The starting design is an antibody Fv modelled against an Alphabaculovirus endonuclease, possibly a single domain of it. Its heavy-chain loops cover a patch of strand and helix, while the light chain lies alongside.

Target: MRHQSLYALYIIKTASRQYYTGISKNISQRFRQHQSGRGAKFLRSKTDLQLVYCSQNILCLGCALRVERRLKKRPISFKLKLIDRLINLEQLISFDCERNLCRK

Starting design: VH: QVQLVQSGGGVVQPGRSLKLSCLASGYTDTDYSMNWVKQRPGRGLEWIGRIHPKFDEIHYNQDFKDRFTISRDKSKNTLYLQMNSLRPEDTAVYYCARGLALFIDDWGQGTLVTVSS VL: DIQMTQSPSTLSASVGDRVTITCKASENVTIFLSWYQQKPGKAPKLLIYGAAFLQTGVPSRFSGSGSGTDFTLTISSLQPDDFATYYCGQTNKVPITFGQGTKVEVK

Folding the sequences together gives this model.
């Protein structure tokens, strides 16, 4: 099996109680981009960004995009359960990695 | 500006009860869990438990569950620690603290409880 | 319960020194590891969360690294304000547990 870089899911809370969902291979670098205004358009005008959730780097790009899309559709109360580990990422989505590129 | 302002400590005899308070001043949302942490003189930090106000979920360190109860008054935005059957080893500073799974990021000033005969 | 073990227990240092403190967890805590600073008579102050993310307002001379069971706090150039006791704490599993502390004192 060929090694490739894997993605982590993360959530950022803004001062106005907005929750941004993203994926990245390097969350530290991506979070710095968001803080400096060089990241996502949604976050560029937001202040006091706080990283409130991050997963391990276990997802291939395809699975990471699916999880991101599905989580973005969930209400804040569901995201808070994930953030505070009342549920885990696997319970969020029943997904099979068809290409067997993710790590469990 | 957000602050956790603590009160309710003091000197009590063994076997008595005491209720500590923690006012969450300047907090407007209920997204964070609230924790109680004990620190005996010259010792490290010991987690007592936490409450998530949105989900009404309370988790205790089993070492404290038989004598300590965590509660909250939403109307006063105040967190409580009820301590029963106090022992000399309960002599400590008690902190309330805000957090999530990834961190505990804001701490009250601490409340000293002294249990002595 | 997850036991957190810090090294060293006490460290003597001078202003300008590079200081390294380690924390070992008895089981995998992934990145749910934080570092706190505490001065006498004061509450703990969050420095680092998620093993490596710097809390707002904390000087950049503080950094954290590690994942799993082995974690490090580094102060790149010690300042007078940095003489304090440092704790690691894990939030991966209840009960939340802390290391026994590392006192950084004047040499």
């Amino acid at each position: 099996m060929r090694h490739q870089s894997l993605y982590a899911l993360y959530i950022i809370k803004t001062a106005s109680r907005q929750y941004y969902t993203g994926i990245s291979k390097n969350i530290s670098q991506r979070f710095r981009q968001h803080q400096s205004g060089r990241g996502a358009k949604f976050l560029r005008s937001k202040t006091d960004l706080q990283l409130v959730y991050c997963s391990q780097n276990i997802l291939c790009l395809g699975c990471a995009l699916r999880v991101e899309r599905r989580l973005k559709k969930r209400p804040i109360s569901f995201k808070l359960k994930l953030i505070d580990r009342l549920i885990n990422l696997e319970q969020l989505i029943s997904f099979d990695c068809e290409r067997n590129l993710c790590r469990k | 500006q957000v602050q956790l302002v603590q009160s309710g400590g003091g000197v009590v005899q063994p076997g008595r009860s005491l209720k500590l308070s923690c006012l969450a001043s300047g907090y407007t949302d209920t997204d964070y869990s609230m924790n109680w942490v004990k620190q005996r003189p010259g010792r490290g930090l010991e987690w007592i438990g936490r409450i998530h106000p949105k989900f009404d979920e309370i988790h205790y360190n089993q070492d404290f569950k038989d004598r300590f109860t965590i509660s909250r008054d939403k109307s006063k935005n105040t967190l409580y620690l009820q301590m029963n059957s106090l022992r000399p080893e309960d002599t400590a500073v008690y902190y309330c603290a805000r957090g999530l799974a990834l961190f505990i990021d804001d701490w009250g000033q601490g409340t000293l409880v002294t249990v002595s005969s | 319960d997850i036991q957190m073990t810090q090294s060293p227990s006490t460290l003597s240092a001078s202003v300008g020194d590079r200081v390294t403190i380690t924390c070992k967890a008895s089981e995998n805590v992934t990145i749910f590891l934080s570092w706190y600073q505490q001065k006498p008579g004061k509450a703990p102050k969050l420095l680092i969360y998620g093993a490596a993310f710097l809390q707002t307002g904390v000087p950049s001379r503080f950094s954290g690294s590690g994942s799993g069971t082995d974690f490090t706090l580094t102060i790149s150039s010690l300042q007078p304000d940095d003489f304090a006791t440092y704790y690691c704490g894990q939030t991966n599993k209840v009960p939340i547990t802390f290391g026994q502390g590392t006192k950084v004192e004047v040499k």

All structures and binding effects here are computed, however believable they look, and none has been measured. Numbering runs sequentially along each chain, and residues without a chain label belong to the target.

Heavy-chain CDR1 faces K13, R17 and Y19, CDR2 meets the helix around L80, and CDR3 lies over V52 and I83. The light chain reaches L51, C54 and R85. Each round mutates the template, the best design so far.

## Round 1

Heavy-chain R98 only grazes Q50. Does R98Y change anything? It gives a poorer predicted binder. The tyrosine finds no steady contact, and heavy-chain D105 loses its hydrogen bond to Q50, so the arginine may help shape CDR3.

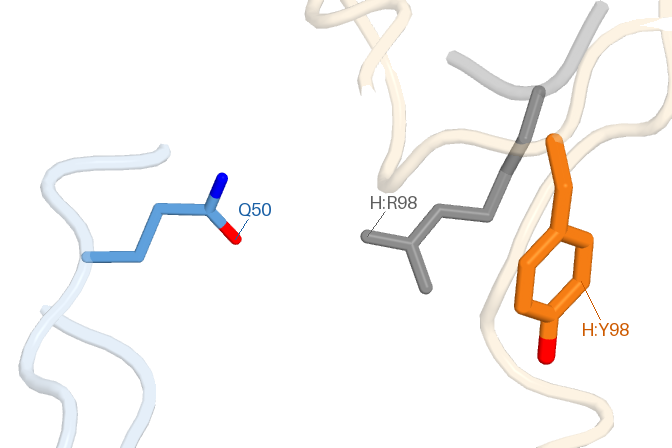
Heavy-chain R98Y near Q50, with the old side chain gray, the new one orange and target residues blue. Dashes in these pictures mark polar contacts in a single prediction; the description keeps to bonds found in a majority of the models.

## Round 2

Heavy-chain F103 rests on Q50 and V52. What happens with F103L? Predicted binding holds level. Leucine keeps Q50 but leaves V52, suggesting that the ring is dispensable.

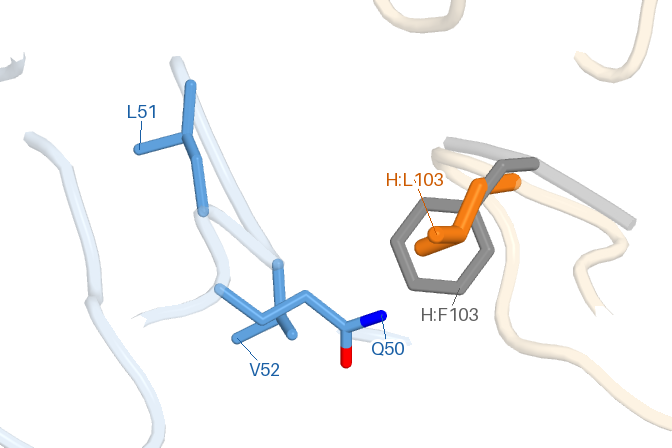
Heavy-chain F103L with Q50, L51 and V52.

## Round 3

Heavy-chain D31 forms a salt bridge with R17, hydrogen-bonds to Y19 and touches L80, while heavy-chain Y32 lies against K13 and bonds to Q50. How does D31S + Y32F fare? It is a far poorer predicted binder. Serine makes no steady contact, and phenylalanine keeps only K13. Removing a charge and a hydroxyl probably undoes this polar network, though their shares cannot be separated.

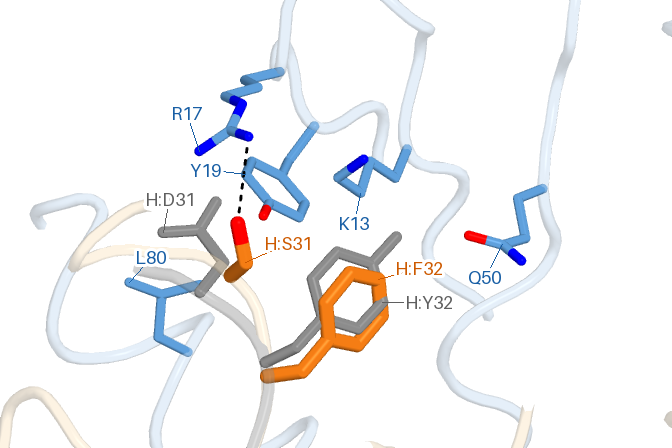
Heavy-chain D31S + Y32F with K13, R17, Y19 and Q50.

## Round 4

Heavy-chain S33 hydrogen-bonds to D84. What does S33P do? The result is a poorer predicted binder. Proline touches D84 but cannot donate a hydrogen bond, and heavy-chain D31 loses R17 and Y19, perhaps because the stiffer backbone shifts the loop.

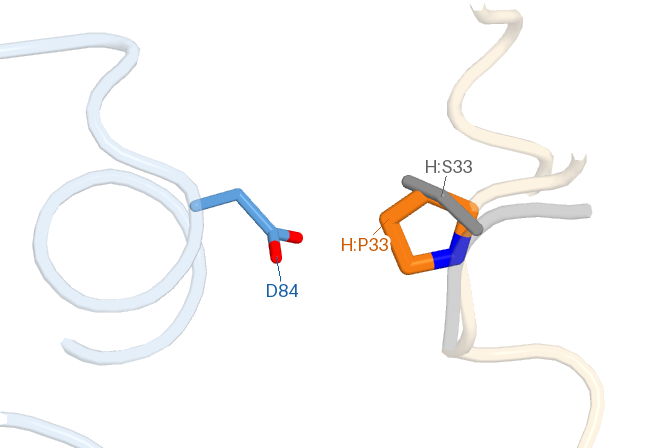
Heavy-chain S33P beside D84.

## Round 5

Heavy-chain F55 sits on L80, K81 and L86, and light-chain F53 on S28 and L51. What about heavy-chain F55Y + light-chain F53Q? Predicted binding is about the same. Tyrosine retains only L86, while glutamine stays on L51 and hydrogen-bonds to S28. A loss and a gain may be cancelling.

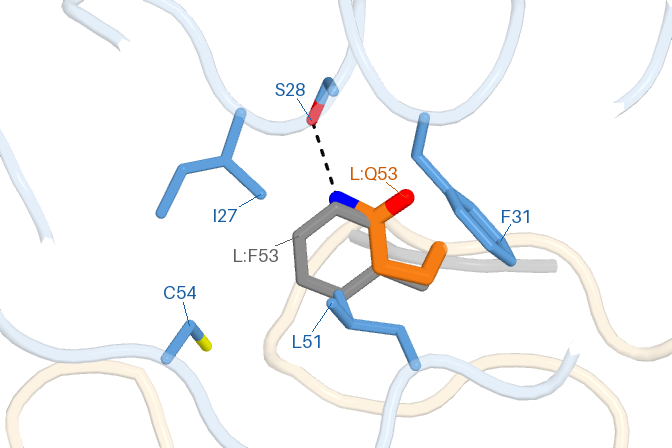
Light-chain F53Q with S28, F31 and L51.

## Round 6

Heavy-chain F55 still rests on L80, K81 and L86. How does F55L compare? It is a better predicted binder and becomes the template. Leucine keeps the same partners, and heavy-chain Y32 gains a hydrogen bond to K13. A smaller aliphatic side chain may fit this largely nonpolar surface more comfortably than a ring.

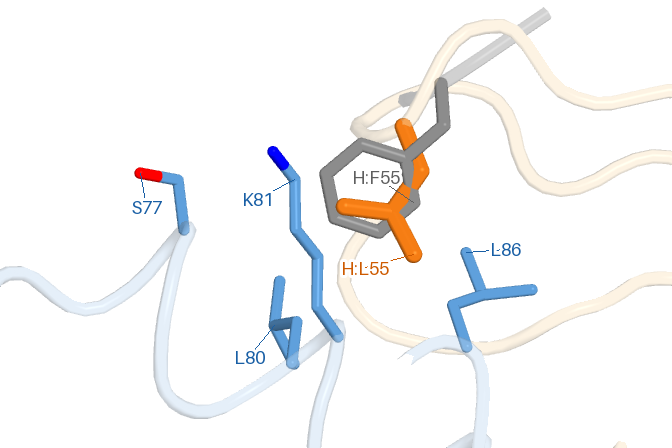
Heavy-chain F55L with L80, K81 and L86.

## Round 7

Heavy-chain Y32 now touches and hydrogen-bonds to K13 and Q50, and light-chain N92 bonds to R85. What follows from heavy-chain Y32D + light-chain N92M? A much poorer predicted binder emerges. Aspartate pairs with K13 but leaves Q50, heavy-chain D29 loses its own K13 salt bridge, and methionine hardly reaches R85. The new ion pair seems merely to replace an old one.

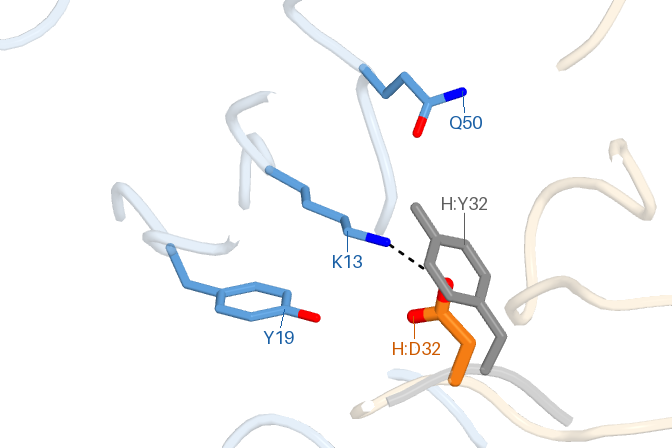
Heavy-chain Y32D with K13, Y19 and Q50.

## Round 8

Heavy-chain H52 lies against D84, and light-chain N92 bonds to R85. Where does heavy-chain H52Y + light-chain N92E lead? To a far poorer predicted binder. Tyrosine stays on D84, and glutamate trades the hydrogen bonds to R85 for a salt bridge. Extra bulk or the lost backbone bond could be responsible, but the contacts do not settle it.

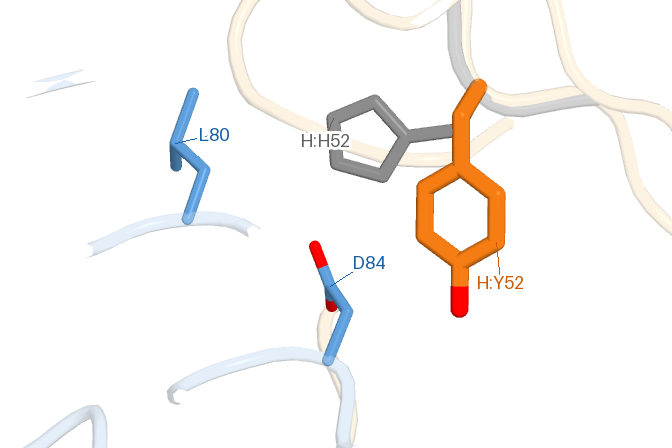
Heavy-chain H52Y with L80 and D84.

## Round 9

Light-chain F53 covers I27, S28 and L51 in this template. Does F53I matter? Predicted binding barely moves, so the mutation is set aside. Isoleucine exchanges I27 for F31, apparently one nonpolar contact for another.

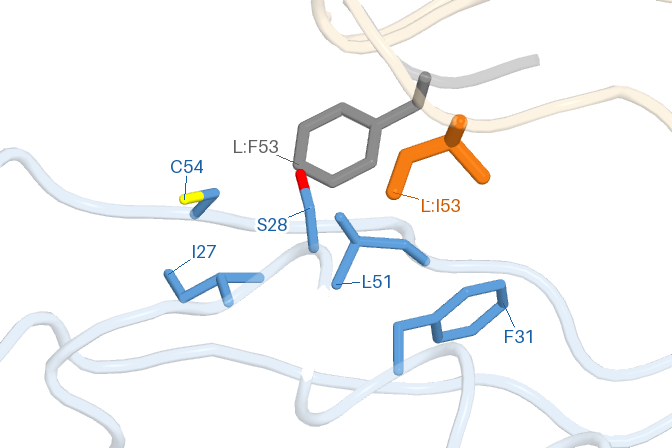
Light-chain F53I with I27, S28, F31 and L51.

## Round 10

Heavy-chain M34 has no steady target contact. What is the effect of M34L? The design is neither a better nor a poorer predicted binder. Leucine also stays off the target, and presumably fills the same space.

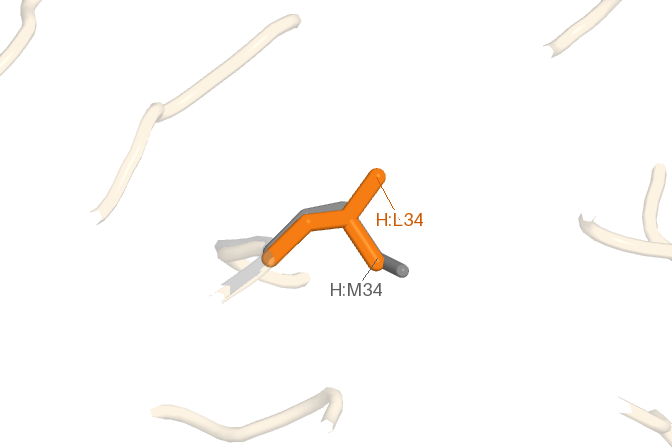
Heavy-chain M34L, with no target residue close enough to draw.

## Round 11

Heavy-chain T30 has no steady partner, and heavy-chain S33 now just brushes D84. How about T30F + S33R? The pair makes a far poorer predicted binder. Phenylalanine skims R17 and arginine forms a salt bridge with D84, but heavy-chain D31, Y32 and L100 each lose packing. The added bulk may displace these residues.

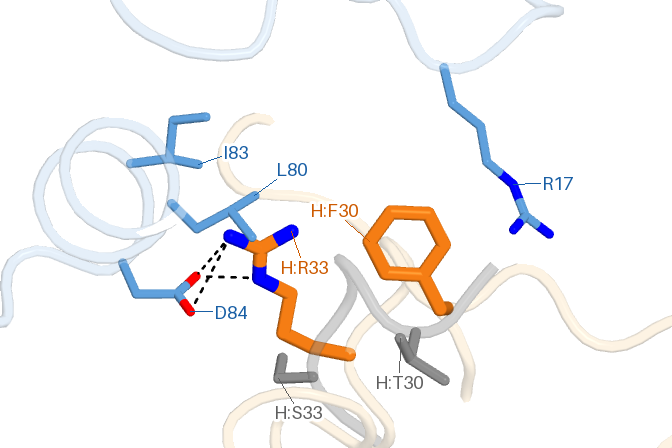
Heavy-chain T30F + S33R with R17, I83 and D84.

## Round 12

Heavy-chain Y32 holds K13 and Q50, while heavy-chain A101 nestles against D84 and R85, with a backbone hydrogen bond to D84. What comes of Y32I + A101D? It is a much poorer predicted binder, and no reliable placement on the target emerges. With no contacts to read, we can only suspect the lost tyrosine or a new acid too near D84.

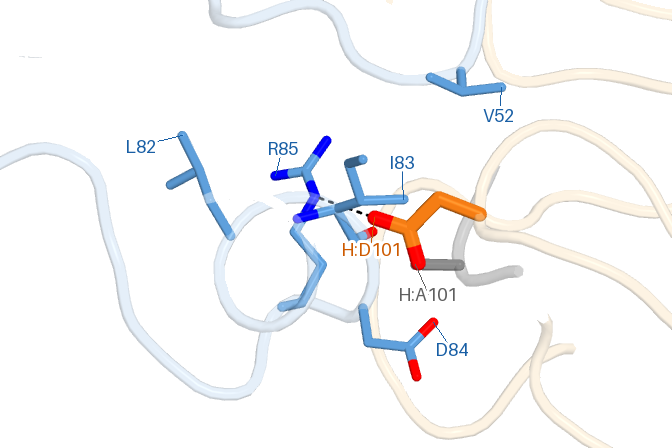
Heavy-chain A101D with I83, D84 and R85.

## Round 13

Light-chain A52 makes no lasting contact. Does A52S register? Predicted binding is essentially unchanged. Serine only grazes S28, probably too lightly to matter.

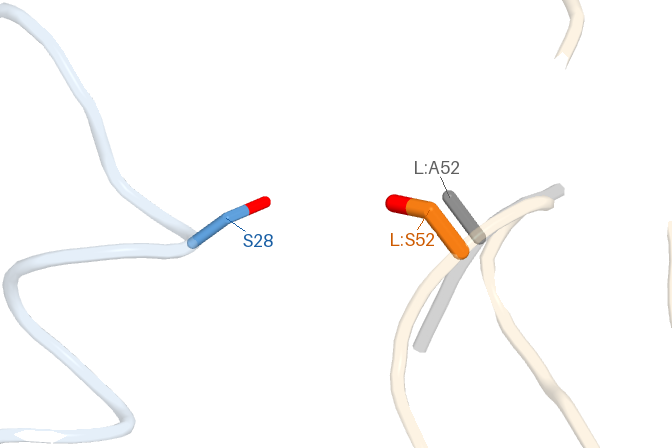
Light-chain A52S near S28.

## Round 14

Heavy-chain Y27 has no steady contact, and light-chain N92 bonds to R85. How does heavy-chain Y27R + light-chain N92I do? This is a poorer predicted binder. Arginine scarcely reaches A15, isoleucine lies against R85 and keeps the backbone bond, and heavy-chain L102 leaves C54. Either mutation could be the cause.

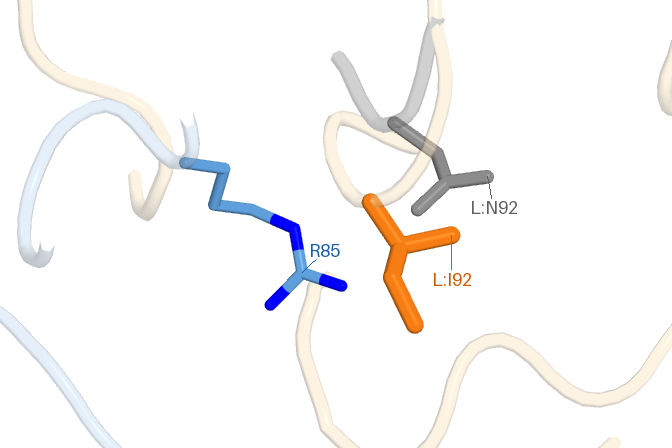
Light-chain N92I beside R85.

## Round 15

Light-chain F32 leans on R85, and light-chain F53 on I27, S28 and L51. What does F32N + F53I bring? A better predicted binder results and becomes the template. Asparagine hydrogen-bonds to R85 and the backbone of C54, while isoleucine sits on F31 and L51. Since F53I alone was neutral, F32N is the likelier source of the gain, its amide satisfying polar groups that a phenyl ring cannot.

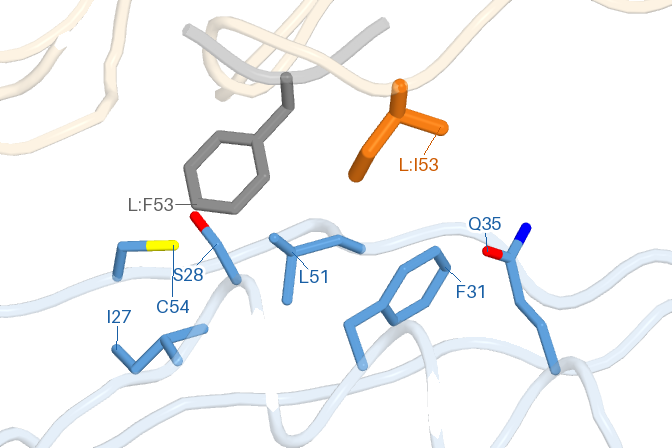
Light-chain F53I with I27, F31 and L51.

## Round 16

Light-chain N92 now hydrogen-bonds to Q56 and, through backbone, to R85. What if we try N92Q? Predicted binding stays about level. Glutamine keeps the R85 bond and drops Q56, which suggests the latter contributes little.

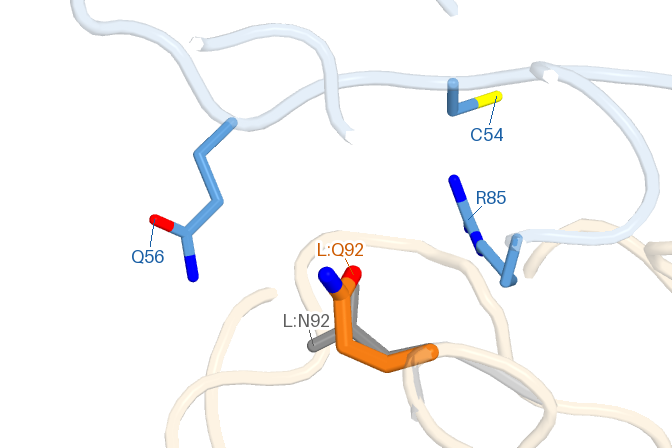
Light-chain N92Q with Q56 and R85.

## Round 17

Light-chain Y49, a framework residue, touches L51 and bonds to its backbone, and light-chain T91 brushes R85. What does Y49E + T91Q yield? It is a comparable predicted binder, and the template stands. Glutamate preserves the L51 contacts and glutamine adds a backbone bond to R85, but heavy-chain Y32 loses K13 and Q50, possibly offsetting the gain.

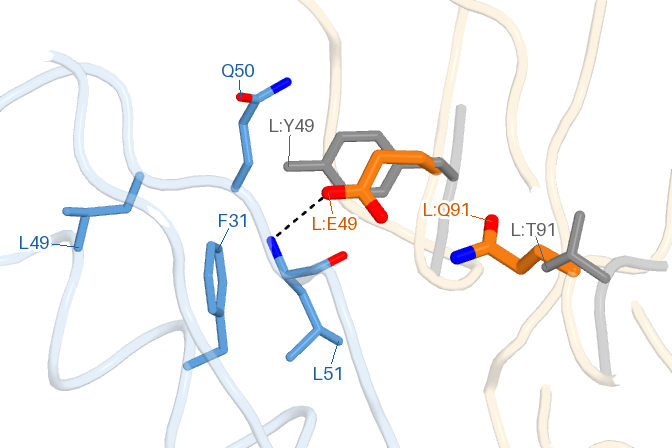
Light-chain Y49E + T91Q with L49, Q50 and L51.

## The resulting design

The best design comes from round 15 and carries heavy-chain F55L + light-chain F32N + light-chain F53I. It is a better predicted binder than the start, with a confidently modelled interface.

Final design: VH: QVQLVQSGGGVVQPGRSLKLSCLASGYTDTDYSMNWVKQRPGRGLEWIGRIHPKLDEIHYNQDFKDRFTISRDKSKNTLYLQMNSLRPEDTAVYYCARGLALFIDDWGQGTLVTVSS VL: DIQMTQSPSTLSASVGDRVTITCKASENVTINLSWYQQKPGKAPKLLIYGAAILQTGVPSRFSGSGSGTDFTLTISSLQPDDFATYYCGQTNKVPITFGQGTKVEVK

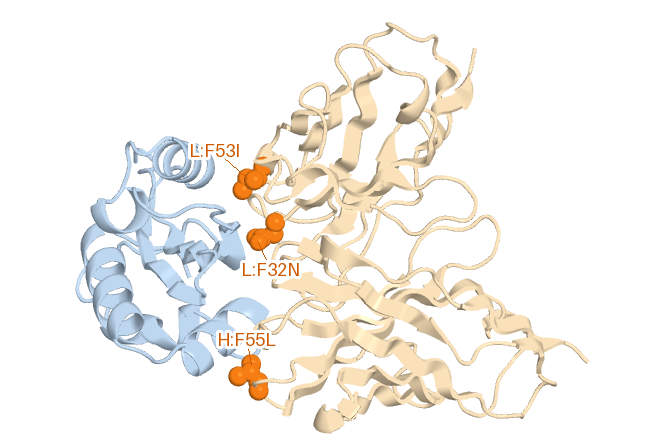
The whole final complex, target pale blue and binder pale orange, with side chains that differ from the start as orange spheres.

## What the target wants

The predictions favor acids at heavy-chain 29 and 31 facing K13 and R17, with heavy-chain Y32 reaching Q50, although that tyrosine was never changed alone. They favor leucine at heavy-chain 55 against L80, K81 and L86, and a small amide at light-chain 32 between C54 and R85. Nonpolar heavy-chain residues 100 to 103 cover L51, V52 and I83, with leucine tolerated at 103. Light-chain 53 accepts phenylalanine or isoleucine over L51, and light-chain 92 accepts either amide beside R85.

They disfavor tyrosine in place of heavy-chain R98 and proline at heavy-chain 33, and, less certainly, bulk at heavy-chain 30, 33 or 52 and an acid at heavy-chain 101. A new salt bridge is no guarantee either: each design whose mutated residue formed one, always alongside another mutation, is a far poorer predicted binder.